# Side-chain requirements of a minibinder against a minor tail protein

The binding site on this minor tail protein poses a problem of mixed chemistry. Aromatic and aliphatic side chains lie among acidic residues and exposed backbone groups, across both strands and loops. A binder must cover the nonpolar patches while leaving the polar groups with partners or with access to water.

Target sequence: MNFNSYTVTVDFEGLELPLPNNYRYITRDSNGFIQGWRNKPTDTEFGMSGGEELPITFGHQSSNEELKTVIRKYRRRGNTGLIAITGAVE

Starting 81-residue minibinder: QKYVHLISNLQKLLYLVETDPPPKFSNIILKRIRKIVKKKGLDPKIYAILKKVFAGGGKKQRLKAARKLLKKYRKEYMAHQ

The predicted pose of the binder on its target:
């Protein structure tokens, strides 16, 4: 029996986030927003952008200091889940 | 699509109002919305409404303004799909 969950729980820096199974990226911007994307976003003057794509916003990490931008890619492994790809941006 | 950046930043602003973090985060997003409105040729009333509400309004008024703008421009975004 094959089960294809609509979402897959993935790890992002110790947080367990429900990423839809057609999404491949989770980002944290310098303001602390944690978002999920189908396609690789870029950091723009208007914030993180996936072109015409609207992201899912998972939450916000408040900090007194400016946070480092992180882009983490998740790769599909078989039919049941996603795993993080090594080499994520700083 | 000229509304994507506006919608994305309105969503962030709404989340910040709901979670009540330090005001610097909302100020950053408001400044981005001002730039988006100017550079994308959007209705200048968008920023004028938000500026007024964030200068003097409480949480309830801020939520109402952000939700109203989100509803309007999500409708515009969907119409152009």
């Amino acid at each position: 029996m094959n089960f294809n969950s609509y979402t897959v729980t993935v790890d992002f820096e110790g947080l367990e986030l429900p990423l839809p199974n057609n999404y491949r990226y989770i980002t944290r911007d310098s303001n602390g927003f944690i978002q999920g994307w189908r396609n690789k976003p870029t950091d723009t003057e208007f914030g993180m952008s996936g072109g015409e794509e609207l992201p899912i916003t998972f939450g916000h990490q408040s900090s007194n200091e400016e946070l480092k931008t992180v882009i983490r890619k998740y790769r599909r492994r078989g039919n049941t889940g996603l795993i993080a790809i090594t080499g994520a941006v700083e | 699509q000229k509304y994507v950046h506006l919608i994305s930043n309105l969503q962030k602003l709404l989340y910040l109002v709901e979670t009540d973090p330090p005001p610097k985060f909302s100020n950053i997003i408001l400044k981005r919305i001002r730039k988006i409105v100017k550079k994308k040729g959007l209705d200048p009333k968008i920023y004028a409404i938000l500026k007024k509400v964030f200068a003097g309004g409480g949480k309830k008024q801020r939520l109402k303004a952000a939700r109203k703008l989100l509803k309007k421009y999500r409708k515009e975004y969907m119409a152009h799909q």

In the starting model, binder helix 1 runs from target E52 and L54, past F46, D29 and F33, to H60. Helix 2 gathers several side chains around target F46, and Y77 on helix 4 meets target E52 and L54. All structures and binding effects here are computed, and none has been tested experimentally. Each step mutates the current lead, initially the starting design, and is compared with it.

## 1. V4I/H5Q/N9S

Predicted binding is much weaker with V4I/H5Q/N9S in helix 1. In the current lead, V4 rests against target E52, H5 contacts target F46, and N9 hydrogen-bonds to the F46 backbone. The variant cannot be placed reliably on the target. Serine may be too short to preserve that bond, but the three mutations cannot be judged separately.

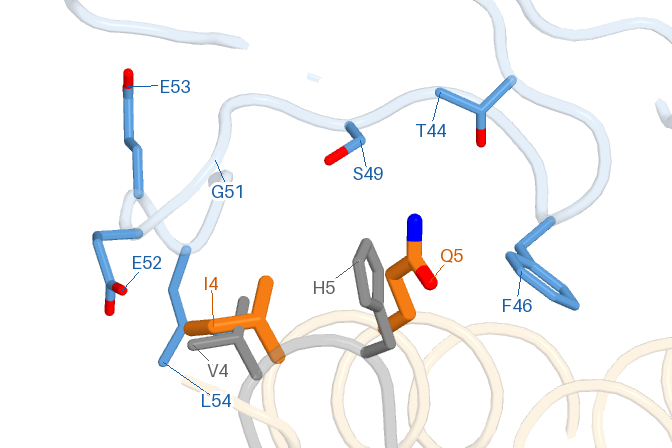
V4I and H5Q near target F46, E52 and L54, with old side chains in gray, new ones in orange and target residues in blue. In every panel, a dashed line is a polar contact in that particular model; the description keeps to bonds found in a majority of the models.

## 2. I36F/K39G/K40F

The helix 2 combination I36F/K39G/K40F is expected to hurt. Both new phenylalanines contact target F46, but glycine gives up the contact of K39 with that ring and its salt bridge to target E45. The added aromatic surface apparently fails to offset these losses, and glycine may also loosen the helix.

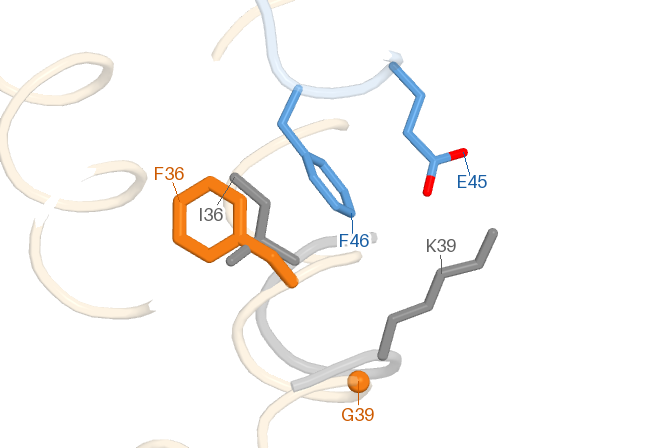
I36F and K39G beside target E45 and F46.

## 3. Q1I

Q1I, at the binder's N-terminus, leaves predicted binding essentially unchanged. Isoleucine still lies against target E52, although the hydrogen bond from the binder backbone to that residue disappears. That bond seems dispensable in this setting, and the starting design remains the current lead.

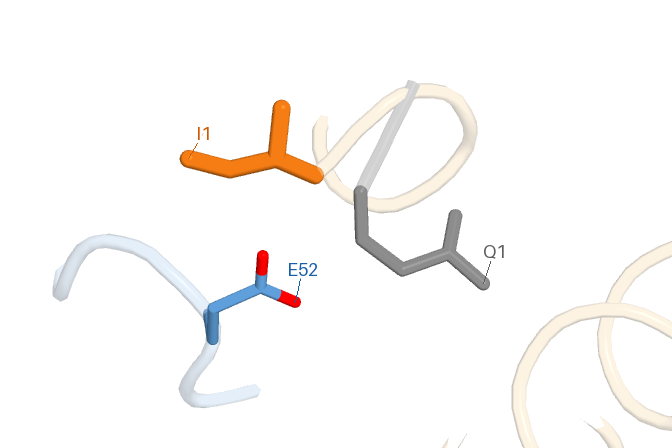
Q1I beside target E52.

## 4. Y15V

With Y15V in helix 1, predicted binding is much stronger. Valine meets target G59 and H60 just as tyrosine does, and new contacts appear elsewhere: binder V4 reaches target L54, Q11 hydrogen-bonds to target T57, and P21 touches target H60. The smaller side chain plausibly lets the helix settle more closely along the target. Y15V is carried forward.

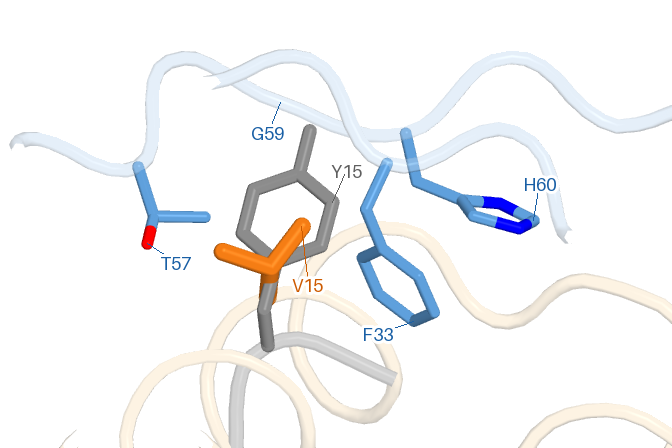
Y15V among target F33, T57, G59 and H60.

## 5. S8F

S8F in helix 1 is predicted to be severely damaging. Serine only grazes target Q35, L54 and P55, whereas phenylalanine presses against target S49, L54 and P55. Binder Q11 also loses its hydrogen bond to target T57. A bulky ring in this partly polar spot may disturb the seating of the helix despite adding local contact.

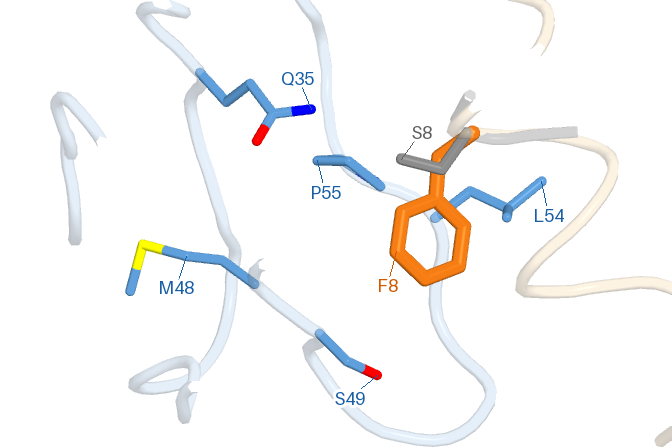
S8F among target Q35, M48, S49, L54 and P55.

## 6. I7S/L16N/I36W

I7S/L16N/I36W is expected to hurt badly. The original residues all make hydrophobic contacts: I7 with target L54, L16 with target F33 and H60, and I36 with target F46. No dependable bound arrangement emerges for the variant. Making the two helix 1 positions polar is a likely cause, though tryptophan on helix 2 could contribute.

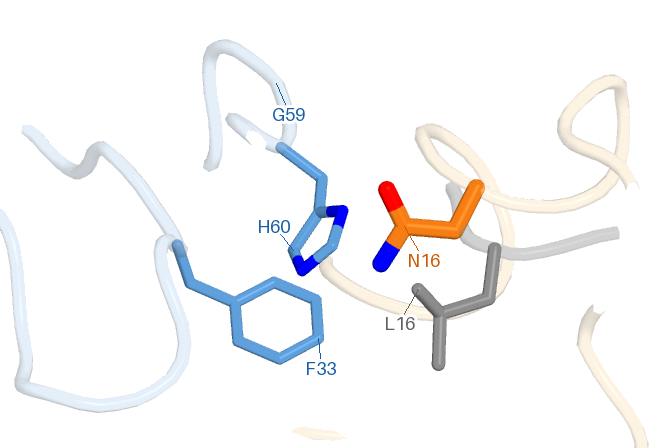
L16N near target F33, G59 and H60, with the variant superimposed on the earlier design's pose.

## 7. I7Q

On its own, I7Q makes predicted binding much weaker. Isoleucine pairs with target L54, and with glutamine in its place the binder has no well-defined position on the target. This single mutation suggests that the aliphatic contact anchors helix 1. Losing it could also suffice to explain step 6.

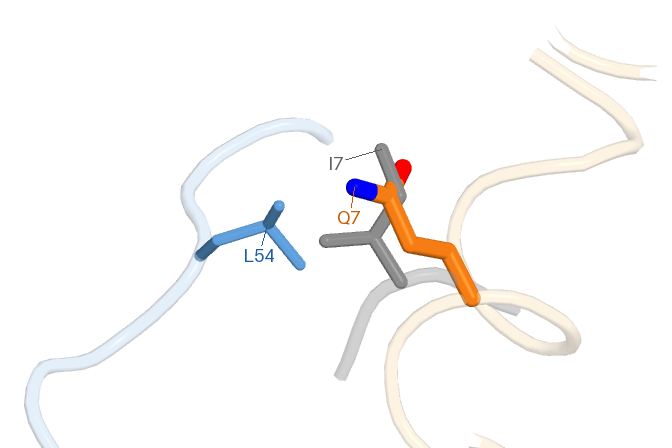
I7Q beside target L54.

## 8. Q1K/V4L/K12T

Q1K/V4L/K12T is predicted to be highly damaging. In the current lead, Q1 only brushes target E52, V4 contacts target E52 and L54, and K12 lies along target F33 while forming a salt bridge with target D29. Threonine lacks both the reach and the charge of lysine, making K12T a reasonable suspect. However, the variant's placement is uncertain, and the mutation is not isolated.

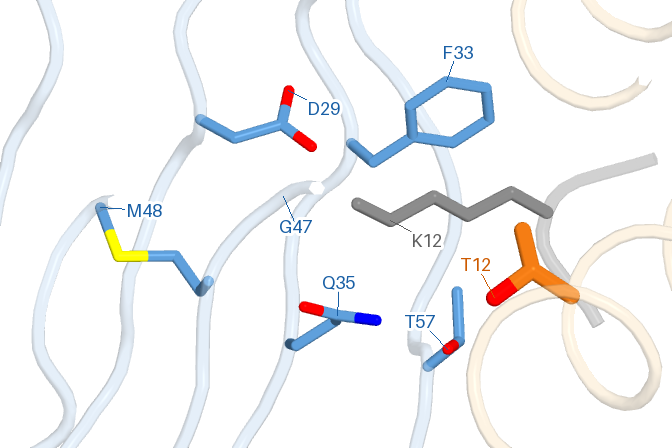
K12T near target D29, F33 and Q35.

## 9. H5G/K35L/Y77H

Predicted binding is weaker for H5G/K35L/Y77H, which alters three helices. Glycine abandons the contact of H5 with target F46, while leucine stays on F46 but cannot keep the salt bridge of K35 to target E45. Histidine retains little of the grip of Y77, which hydrogen-bonds to the target E52 backbone and covers target L54. Any of these losses could contribute.

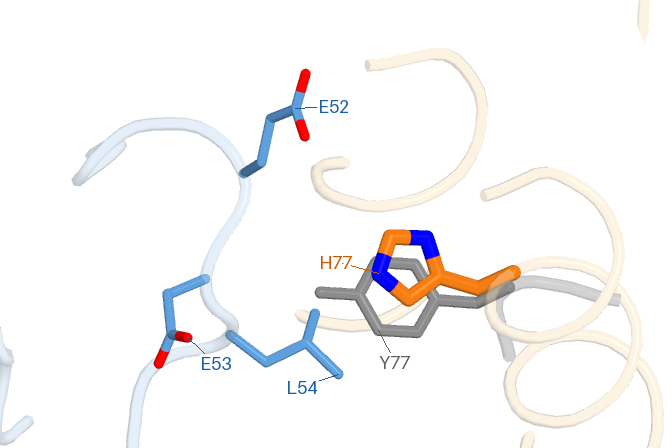
Y77H beside target E52, E53 and L54.

## 10. F25D/I36L/A55E

F25D/I36L/A55E is predicted to be tolerated, with no clear gain, and is not retained. On helix 2, aspartate keeps the contact of F25 with target H60 but not S62, and leucine replaces isoleucine against target F46. Binder R32 gains a hydrogen bond to target N31. Position 55, on helix 3, makes no persistent target contact in either form.

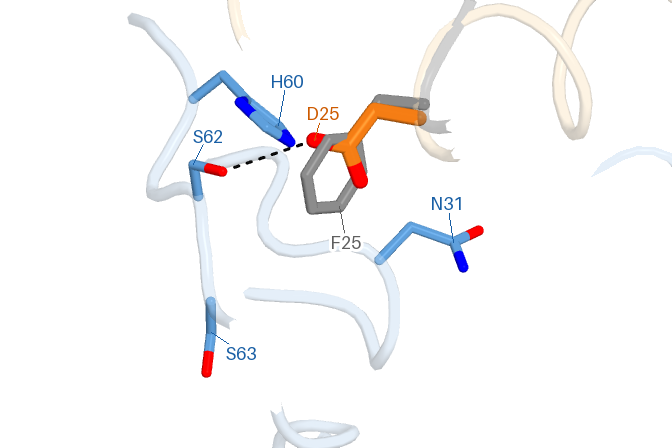
F25D near target N31, H60, S62 and S63.

## 11. Q1N

Q1N is predicted to be advantageous and joins Y15V in the current lead. Where glutamine hardly reaches target E52, the asparagine residue hydrogen-bonds to it through its own backbone, although binder V4 slips off target L54. A better-seated N-terminus may be responsible. Losing such a bond costs nothing evident in step 3, however, so the contacts explain this gain only partly.

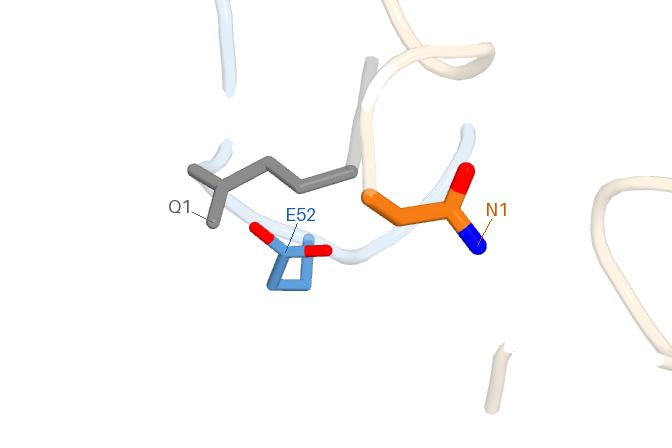
Q1N beside target E52.

## 12. K35F

K35F in helix 2 is expected neither to help nor to hurt. In the current lead, lysine merely skims target F46, whereas phenylalanine contacts both target E45 and F46. Binder V4 and K40 also gain packing, but K39 loses its salt bridge to target E45. These changes may cancel, and lysine is kept.

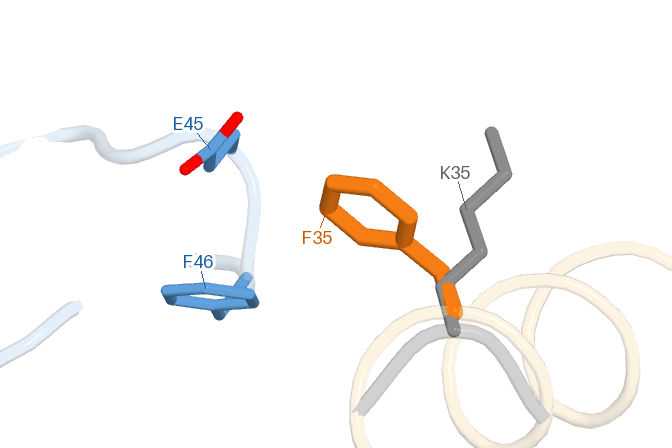
K35F beside target E45 and F46.

## 13. H5Y/I7K/K12R

Predicted binding becomes far weaker with H5Y/I7K/K12R. These helix 1 positions normally engage target F46, L54 and the D29/F33 pair, respectively, and the variant yields no trustworthy complex. Tyrosine preserves a ring and arginine a positive charge, whereas I7K puts a charge at a hydrophobic contact. Given step 7, it is the likeliest cause.

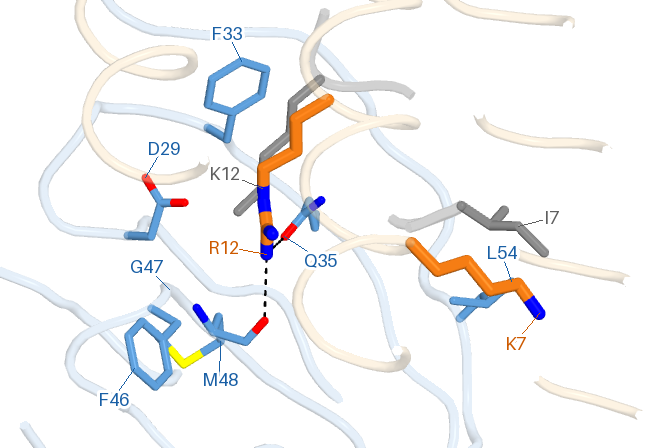
K12R and I7K with target D29, F33, F46 and L54.

## 14. I7T/V15L/Y77V

I7T/V15L/Y77V is predicted to be very damaging. It alters both I7 and Y77, the binder's partners for target L54, and enlarges the valine that fits against target T57, G59 and H60. The modelled arrangement is too uncertain to assign new contacts. Poorer coverage of target L54 and crowding at binder position 15 are both plausible.

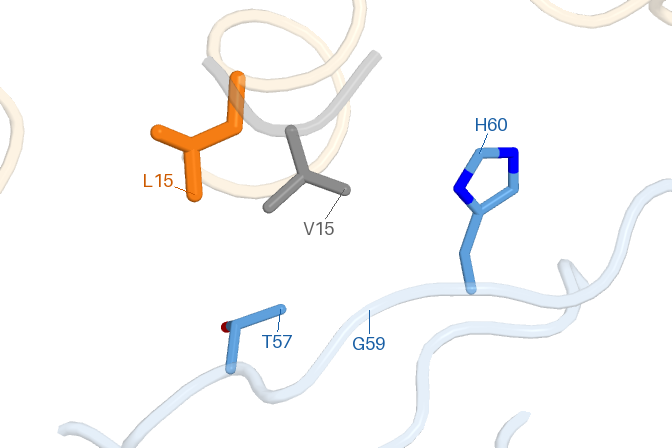
V15L beside target T57, G59 and H60.

## 15. S8N/T19Q/P21A

S8N/T19Q/P21A is expected to help, and all three mutations enter the current lead. On helix 1, N8 keeps serine's contact with target P55 and adds hydrogen bonds to target Q35 and the M48 backbone. Q19 rests on target H60 and bonds to its backbone, where threonine scarcely reaches. In the following loop, alanine largely surrenders proline's contact with target H60, and binder Q11 trades its hydrogen bond to target T57 for packing. The new amides probably outweigh these losses by satisfying polar groups, although no mutation can be credited individually.

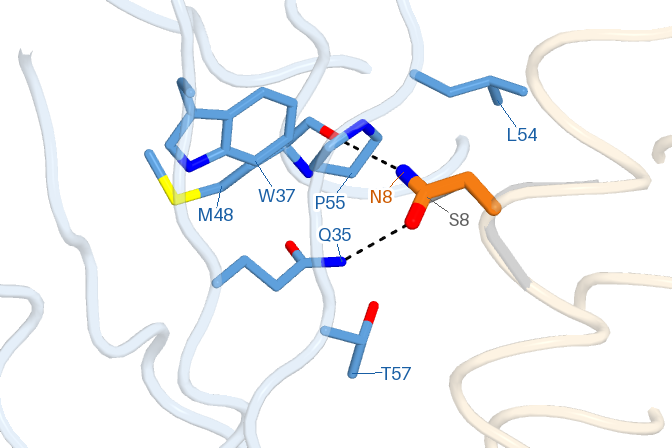
S8N among target Q35, M48 and P55.

## 16. Q11S

Q11S in helix 1 has little effect on predicted binding and is not adopted. Glutamine leans against target T57, while serine hydrogen-bonds to it. Either kind of contact appears adequate beside this small polar side chain.

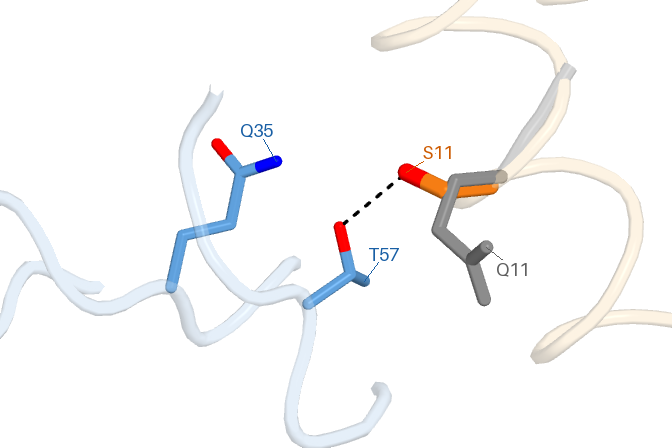
Q11S near target Q35 and T57.

## 17. K39N

K39N in helix 2 is predicted to be tolerated, without benefit. Asparagine maintains the contact with target F46 but forfeits the salt bridge to target E45. That ion pair thus seems to contribute little, as is common near solvent, and its loss alone is unlikely to explain step 2. The current lead keeps K39.

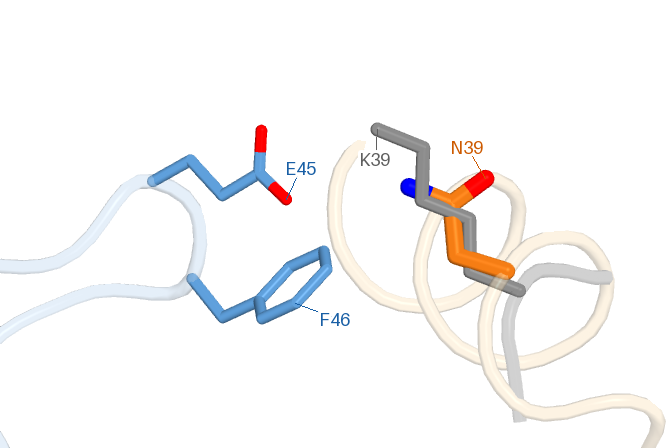
K39N beside target E45 and F46.

## 18. R32H

Predicted binding stays about level with R32H in helix 2, so arginine is retained. Both side chains contact target F46, and histidine adds a hydrogen bond to its backbone. The contacts do not show why this extra bond brings no advantage.

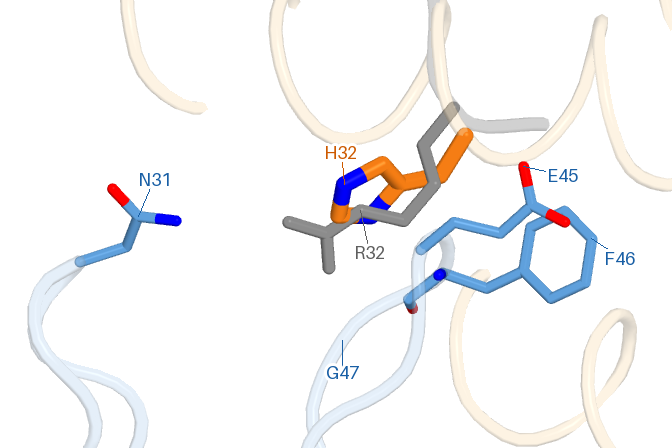
R32H near target N31, E45, F46 and G47.

## The best design and what the predictions favor

The best design carries Q1N/S8N/Y15V/T19Q/P21A. Its interface is modelled with confidence, and its predicted binding is much stronger than that of the starting design.

Final sequence: NKYVHLINNLQKLLVLVEQDAPPKFSNIILKRIRKIVKKKGLDPKIYAILKKVFAGGGKKQRLKAARKLLKKYRKEYMAHQ

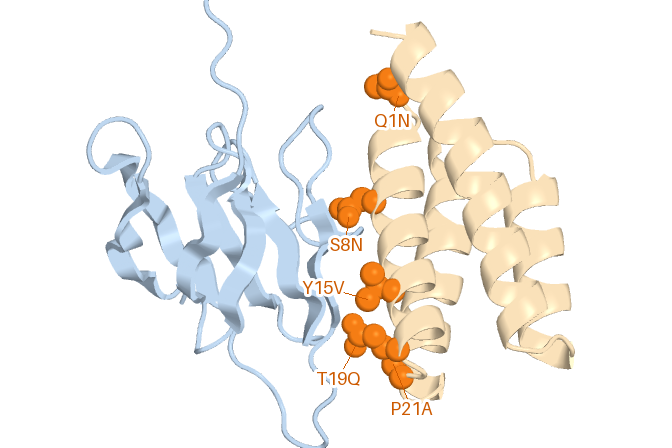
The whole final complex, with the target in pale blue, the binder in pale orange and side chains that differ from the start as orange spheres.

The predictions favor a closely fitted helix 1. The clearest preferences, each supported by a single mutation, are hydrophobic I7 against target L54 and compact V15 against target T57, G59 and H60. Amides suit the polar groups nearby: N1 at target E52 and, on joint evidence, N8 at target Q35 and M48 with Q19 at target H60.

It also appears prudent to keep H5 and N9 at target F46, the long cationic K12 at target D29, nonpolar L16 at target F33, and aromatic Y77 at target E52 and L54, although these are altered only in combinations. Helix 2 is more permissive, accepting varied side chains at positions 32, 35, 36 and 39 in variants that keep them in contact with target F46.

The changes to avoid are a polar or charged residue at binder position 7, a bulky ring at 8 or 15, and probably glycine at helical contact positions. Overall, the models favor a binder that covers target L54, F33 and F46 with nonpolar surface, stays compact where helix 1 approaches the target, and offers amides to the exposed backbone.